Our target is a bacterial HepT-like domain-containing protein. The site is a patch of helical surface, where small nonpolar side chains lie among charged and polar ones, and the binder is a nanobody.

Here is the target sequence: MDKLGQATLKAEVAADCEVLANAVAVARERLGQGSAPQLEACAFHLVRAYNAIEQMGLRIAKAFENHIDDERGWHTELIHRLCLAITGVRPRFFPRELTPDLMELRGFRHLIVHAYDVNLRKDRTVGVLEAAERIANRLPTLIETFFAQLSTEQRGGG

And here is the starting nanobody: EVQLVESGGGLVQAGGSLRLSCAASGFTIGGYNTYWYRQAPGKEREWVAAIFGAGLAAYADSVKGRFTISRDNSKNTVYLQMNSLKPEDTAVYYCNVHNVGLSSGSQDYWGQGTQVTVSS

Co-folded model of the target and the binder:
């Protein structure tokens, strides 16, 4: 990827990061006292937060990993794949220390989208919100690190 | 012993500016997420702006482009610079700090609020 392509990708990912930050802040507001309608409103914005993270991941995958599908063996789930460095292709996008929070938020999105009967618990919803807040707390620094590593052409990591 | 104190509110003409401060004592604010909320009489409290630990900021649509949130770690204080104020911005403004360093059971601190009144 040339320097213009990297700058464009960085700008697009930064825009997704702003969507994430907004979604997390609104989710915190909507949590309120934890009544059922408040938990539902909070959950909606936590799904928005995950969707912003997934969009970032899709941009990275499209920019770097489209050439891998000729191998036809690359089936690792998107979020897990972005937690891996791909030697000669890209560094790790998500650091290992955020994996539990990313998985918790993904699992929550899956619950909301696929549950037959959704009965939101305050303690779980708060836990997912806090995971999303930890991601938003750290993500700008991690994005800068990722693009800095691309400029030095680092292979793998770790 | 943990305390948040808002200041900088007051009466201002439409189009004017104010800077609100949220000064923390008893803990270091820089590791926390800080939120500004506001509540007008008879209305629900609404989120205004947030600053996250790494400095990422977010704004409600109604204030984007007019308000700026910032943090000064040397003064243990978060600021809300409010420009181009409108009568609709009239409210009590509350600072809220949330400790996200723990997975659950994290701490949630609120200030007492500062009144902002924007006259037409």
């Amino acid at each position: 990827m040339d320097k213009l392509g990297q700058a464009t990708l960085k700008a697009e990912v930064a825009a997704d990061c702003e969507v994430l930050a907004n979604a997390v802040a609104v989710a915190r507001e909507r949590l309120g006292q934890g009544s059922a309608p408040q938990l539902e409103a909070c959950a909606f914005h936590l799904v928005r937060a995950y969707n912003a993270i997934e969009q970032m991941g899709l941009r990275i995958a499209k920019a770097f990993e489209n050439h891998i599908d000729d191998e036809r063996g690359w089936h690792t789930e998107l979020i897990h794949r972005l937690c891996l460095a791909i030697t000669g292709v890209r560094p790790r996008f998500f650091p290992r220390e955020l994996t539990p929070d990313l998985m918790e938020l993904r699992g929550f999105r899956h619950l909301i989208v696929h549950a037959y009967d959704v009965n939101l618990r305050k303690d779980r919803t708060v836990g997912v919100l806090e995971a999303a807040e930890r991601i938003a707390n750290r993500l700008p620094t991690l994005i800068e690190t990722f693009f800095a590593q691309l400029s030095t052409e680092q292979r793998g990591g770790g | 012993e943990v305390q948040l104190v808002e200041s900088g509110g007051g009466l201002v003409q439409a189009g004017g500016s104010l800077r609100l401060s949220c000064a923390a004592s008893g803990f270091t604010i820089g590791g926390y997420n800080t939120y500004w909320y506001r509540q007008a009489p008879g209305k629900e409290r609404e989120w205004v702006a947030a600053i996250f630990g790494a400095g990422l900021a977010a704004y409600a649509d109604s204030v984007k482009g007019r308000f700026t949130i910032s943090r000064d770690n040397s003064k243990n204080t978060v600021y809300l610079q409010m420009n181009s104020l409108k009568p609709e911005d009239t409210a009590v403004y509350y600072c809220n700090v949330h400790n996200v360093g723990l997975s659950s059971g994290s701490q949630d601190y609120w200030g007492q609020g500062t009144q902002v009144t924007v006259s037409s």

Residues are numbered sequentially along each chain, with no antibody numbering scheme. Every structure and outcome you will meet is computed by a structural model, plausible but untested by experiment.

At the start, the nanobody's framework residues Tyr37 and Trp47 rest against target Glu29. CDR2 lays Phe52, Ala54, Leu56 and Ala58 over the area around target Ala21 and Pro140. CDR1 reaches target Glu133 and Asn137, and CDR3 meets target Arg28, Glu130, Glu133 and Arg134. Each trial makes one swap in the best design so far, which we call the template.

We begin in CDR1 with Y35H, and the variant comes out far behind in the prediction. The binder's Tyr35 lies against target Ala25 and Arg28 and hydrogen-bonds to Glu133. With histidine, the model cannot place the nanobody with confidence. Presumably the shorter ring cannot both cover that surface and reach the carboxylate. Tyrosine stays.

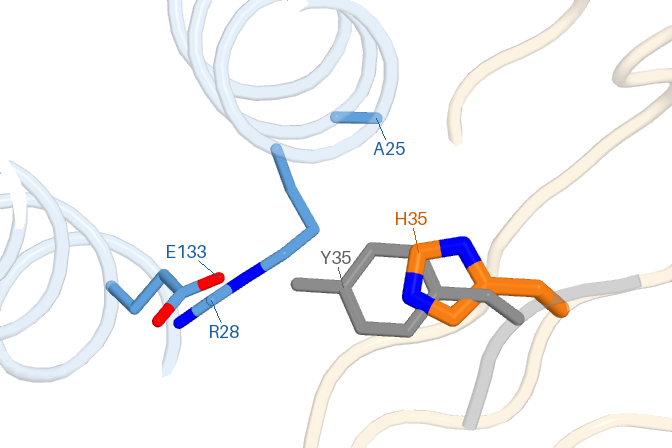
The Y35H swap beside target Ala25, Arg28 and Glu133, with the old side chain in gray, the new one in orange and target residues in blue. The close-ups each come from a single predicted structure, whose polar contacts are dashed; only those that persist from model to model count as bonds in the text.

F52T, in CDR2, makes the nanobody much less likely to bind, by the model. Phe52 covers target Ala21, Val24 and Ala136, a nonpolar patch shared between two helical stretches. The threonine variant has no reliable pose, and a fair inference is that a small, partly polar side chain leaves this patch unfilled.

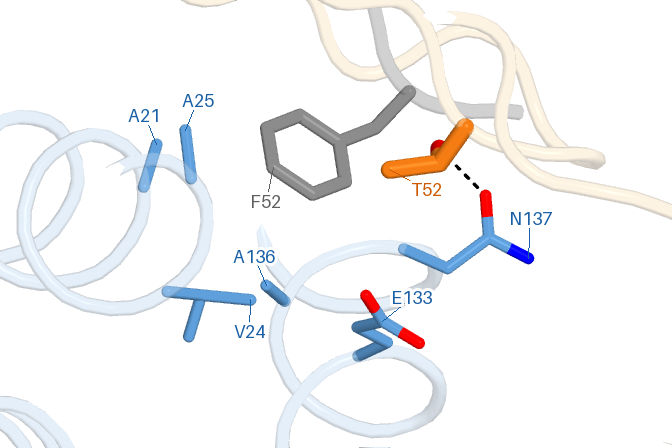
F52T among target Ala21, Val24, Ala25, Glu133, Ala136 and Asn137.

Back in CDR1, G31Y leaves the prediction about level. Gly31 only grazes target Asn137. Tyr31 hydrogen-bonds to that residue through the backbone, and the binder's Ala54 picks up a contact with target Arg138. The new ring itself finds no partner, which may be why it adds so little. We still have the starting template.

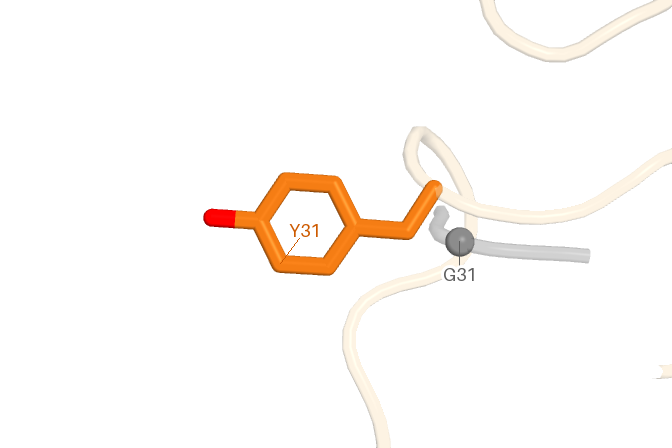
G31Y, with no target residue near enough to be drawn.

Now to CDR3, where H98V comes out ahead in the prediction. His98 both touches and hydrogen-bonds to target Arg28; valine keeps the touch and gives up the bond. Further along the loop, Val100 gains contact with target Asn137, and Ser106 settles against target Glu130, adding a backbone hydrogen bond. A compact side chain may let the loop sit more comfortably. The H98V variant becomes the template.

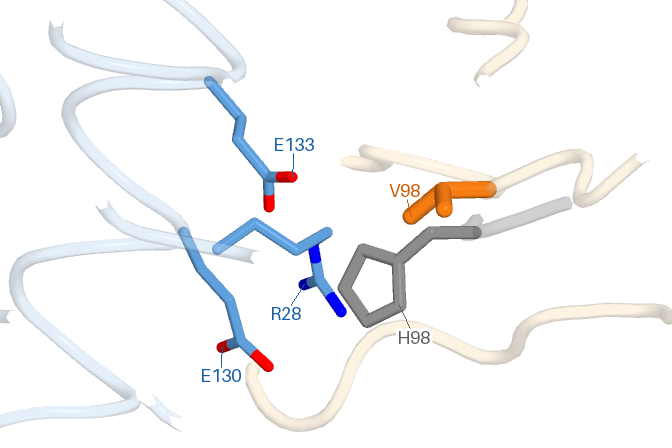
H98V with target Arg28, Glu130 and Glu133.

On this template we try F52Y, and by the model the result is far less likely to bind. Phenylalanine's contacts with target Ala21, Val24 and Ala136 give way to an uncertain pose. Tyrosine adds only a hydroxyl, which could be awkward to bury in this design, but we have no dependable contacts to check that against.

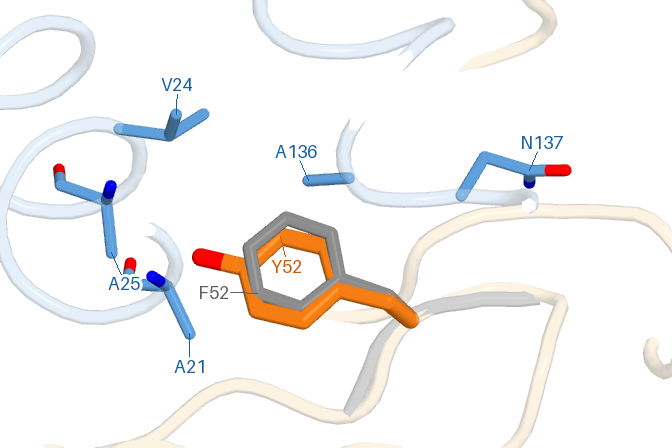
F52Y laid onto the earlier design's pose, with target Ala21, Val24, Ala25, Ala136 and Asn137.

Next door in CDR2, G53L finishes roughly even with the template. Where glycine hardly meets target Asn137, leucine leans on it and makes a backbone hydrogen bond. Meanwhile, the binder's Gly31 and Ala54 lose their own backbone bonds to Asn137. It looks like an exchange of partners with no net benefit, and glycine remains.

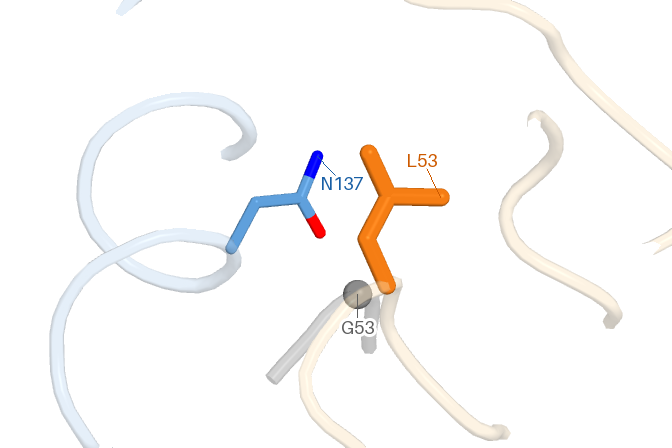
G53L next to target Asn137.

With L102R, in CDR3, the nanobody is more likely to bind, by the model. Leu102 merely brushes target Arg134. Arginine lies along that residue and forms a salt bridge with target Asp101. This puts two positive charges close together, but the bridge plausibly outweighs the repulsion. Elsewhere, the backbone bond to target Asn137 passes from Gly31 to Gly53, Val100 trades target Asn137 for Glu130, and Val98 eases away from target Arg28. The template is now H98V/L102R.

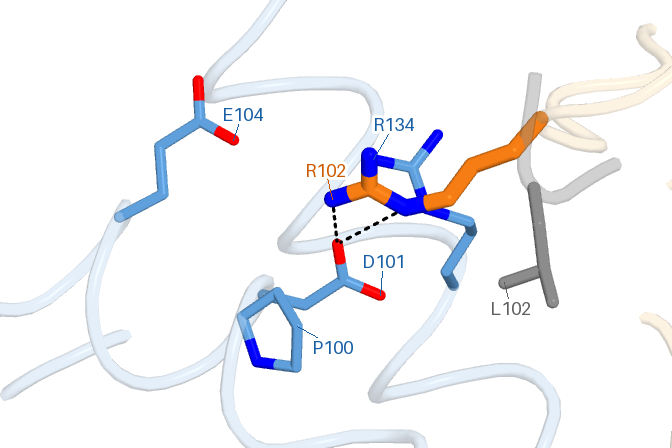
L102R with target Pro100, Asp101, Glu104 and Arg134.

Y59I, at the far end of CDR2, makes no real difference to the prediction. Tyrosine and isoleucine alike have only a glancing contact with target Asn22, so there seems to be little at the interface to gain or lose. The swap is not kept.

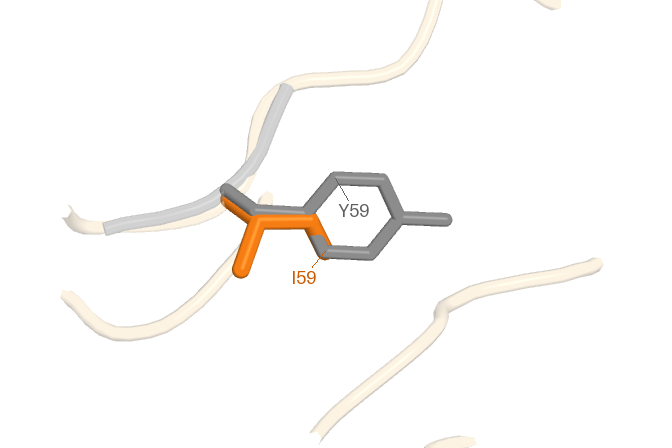
Y59I, where no target residue lies close enough to appear.

Returning to CDR3, R102W puts the design behind in the prediction. Tryptophan rests on target Asp101 and Arg134, and the backbone bond to Arg134 moves from the binder's Val100 to Gly101. The close pairing of positive charges is gone, but so is the salt bridge. That suggests the charge at position 102 is worth more than bulk, and we keep arginine.

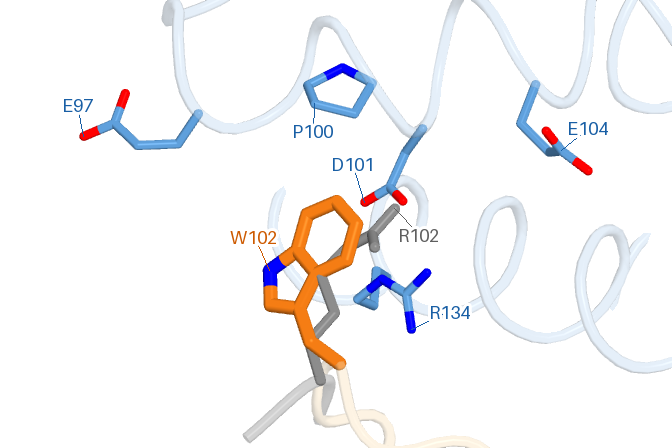
R102W amid target Glu97, Pro100, Asp101, Glu104 and Arg134.

We try F52Y again, now on H98V/L102R, and it comes out about level in the prediction. Like phenylalanine, tyrosine covers target Ala21, Val24 and Ala136. It gives up contact with Asn137 and hydrogen-bonds to the target backbone at Ala21 and Ala25, so here its hydroxyl has partners.

Remember that this same swap fell far behind before Arg102 was present. Perhaps the extra anchor steadies the pose, though the contacts do not settle the matter. A swap's effect can depend on the design that receives it. Phe52 remains in the template.

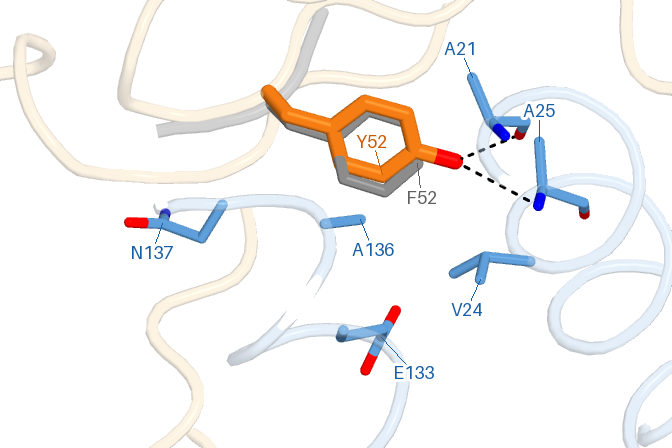
F52Y with target Ala21, Val24, Ala25, Glu133, Ala136 and Asn137.

Y59S leaves the nanobody about as likely to bind as before, by the model. Serine, like tyrosine, scarcely reaches target Asn22. With aromatic, branched and small polar side chains all faring alike, position 59 appears to contribute little to this interface.

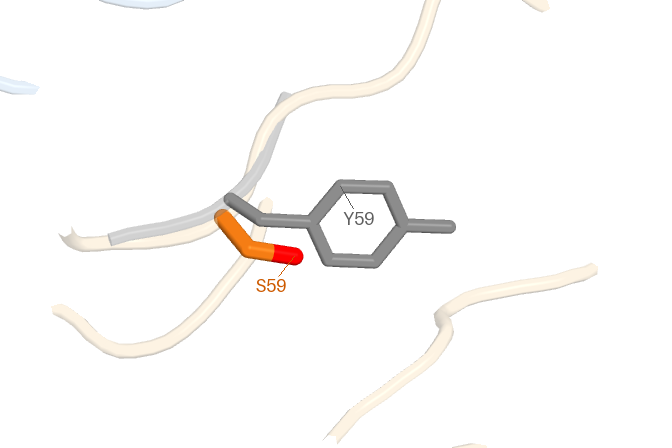
Y59S, with no target residue close enough to show.

For A54H, in CDR2, the prediction is essentially a tie. Ala54 touches target Pro140 and shares a backbone-to-backbone hydrogen bond with Asn137. Histidine keeps both, spreads onto target Asn137, Arg138 and Thr141, and hydrogen-bonds to Thr141. Why the added contact brings no advantage is unclear. We stay with alanine.

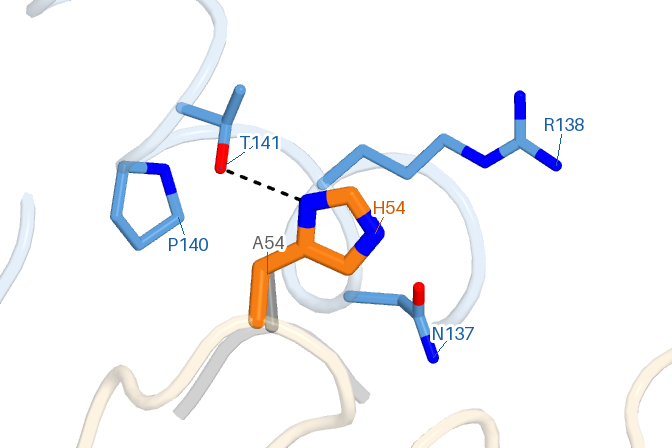
A54H against target Asn137, Arg138, Pro140 and Thr141.

G53S also ends up neither ahead nor behind in the prediction. Serine retains glycine's backbone bond to target Asn137 and adds a bond from its side chain, while the binder's Ala54 loses its backbone link to that residue. As with leucine, a gain at position 53 seems to be paid for next door, and the template is unchanged.

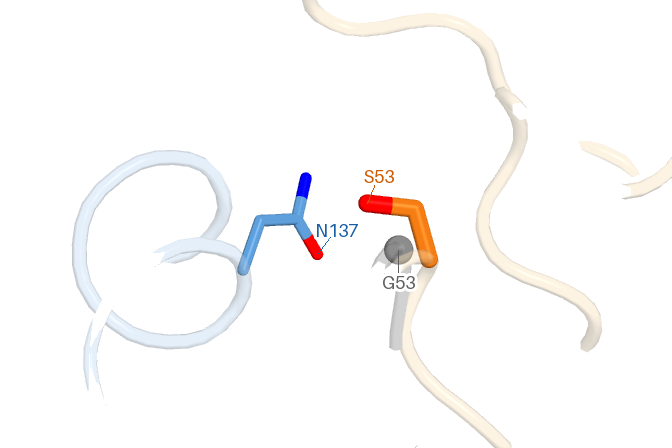
G53S beside target Asn137.

In CDR3, V98Y is less likely to bind, by the model. Val98 now barely reaches target Arg28, whereas tyrosine hydrogen-bonds to Arg28 and Glu130 and presses against both, as well as Glu133. But the binder's Tyr37 comes away from target Glu29, and Val100 from target Glu130. Valine has now outdone both histidine and tyrosine, so a polar ring here may disturb its surroundings more than its bonds repay.

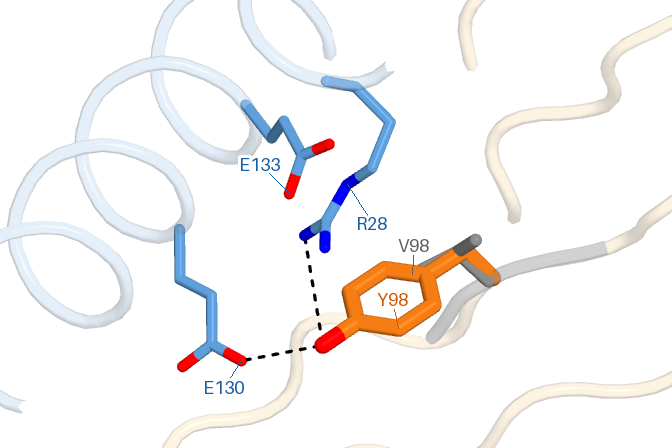
V98Y among target Arg28, Glu130 and Glu133.

A58I, in CDR2, falls far behind in the prediction. Alanine and isoleucine both touch target Ala21, but with isoleucine the binder's Leu56 loses its hold on target Cys17 and Ala21. The likely reading is that space is tight, and the larger, branched side chain props the loop away from the helix. Alanine stays.

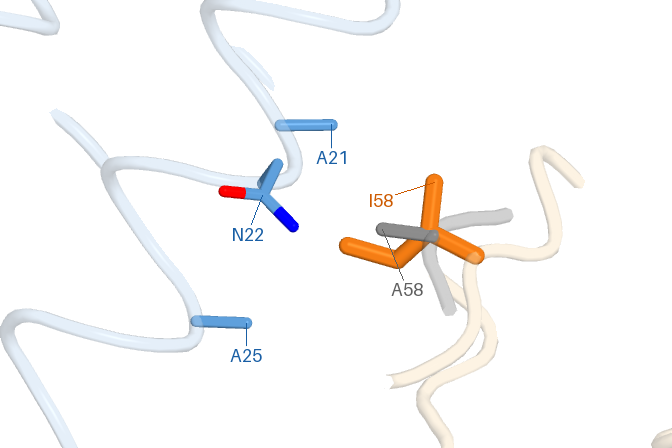
A58I facing target Ala21, Asn22 and Ala25.

With N33Y, in CDR1, the design comes out behind in the prediction. Asn33 hydrogen-bonds to target Asn137; tyrosine bonds to target Glu133 instead and lies against both. Despite new contacts for the binder's Leu56 and Ala58, Ala54 loses its backbone link to target Asn137, and Val100 loses its contact with target Glu133 and its backbone bond to Arg134. The ring seems to crowd out its neighbors, so we retain asparagine.

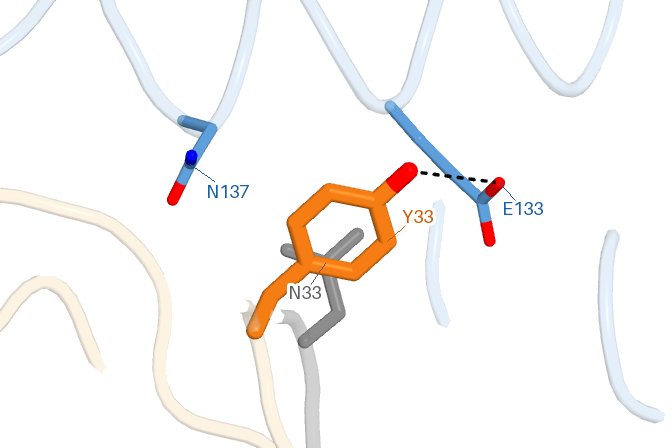
N33Y with target Glu133 and Asn137.

F52K leaves the nanobody far less likely to bind, by the model. Phe52 sits on target Ala21, Val24, Ala136 and Asn137, and with lysine there is no trustworthy pose. Burying a charge on a largely nonpolar patch is probably costly, and a flexible chain is a poor substitute for a flat ring.

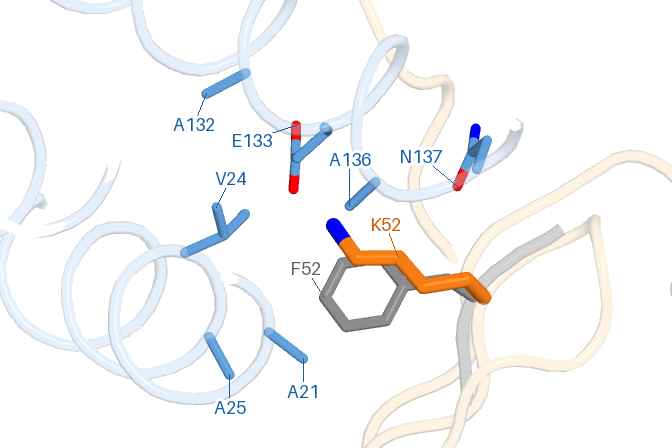
F52K laid onto the earlier design's pose, with target Ala21, Val24, Ala25, Ala132, Glu133, Ala136 and Asn137.

The best design overall is H98V/L102R. It comes out far ahead of the starting nanobody in the prediction, and its interface is modelled with confidence.

Its sequence is: EVQLVESGGGLVQAGGSLRLSCAASGFTIGGYNTYWYRQAPGKEREWVAAIFGAGLAAYADSVKGRFTISRDNSKNTVYLQMNSLKPEDTAVYYCNVVNVGRSSGSQDYWGQGTQVTVSS

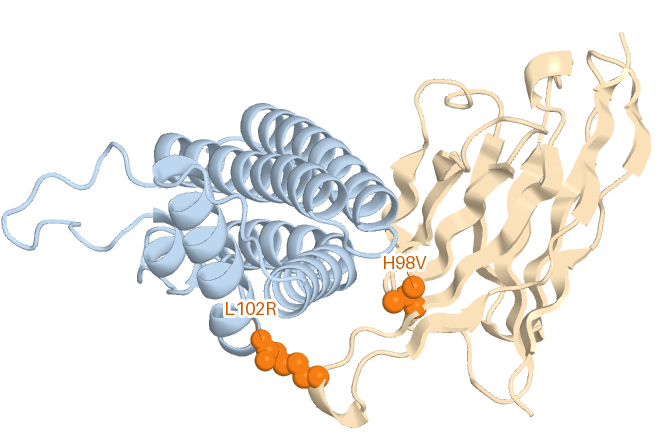
The final complex, with the target in pale blue, the binder in pale orange and the side chains that differ from the start as orange spheres.

So what does this target want from a binder? The predictions favor an aromatic ring at binder position 52, over target Ala21, Val24 and Ala136. Phenylalanine is the dependable choice, with tyrosine tolerated in only one of the settings tried. They also favor Tyr35, spanning target Ala25, Arg28 and Glu133, and a positive side chain at 102 that can reach target Asp101.

Around these, they favor modest side chains: valine at 98, alanine at 58 and asparagine at 33, bonded to target Asn137. Tyr37, Trp47, Leu56, Val100 and Ser106 supply further contacts, though no swap tests them. Positions 31, 53, 54 and 59 accept the alternatives tried without benefit.

The things to avoid, by the model, are a small or charged residue at 52, a shorter ring at 35, loss of the charge at 102, and extra bulk at 33, 58 or 98. Above all, the predictions favor side chains that leave their neighbors' contacts in place, even over those that make more contacts of their own.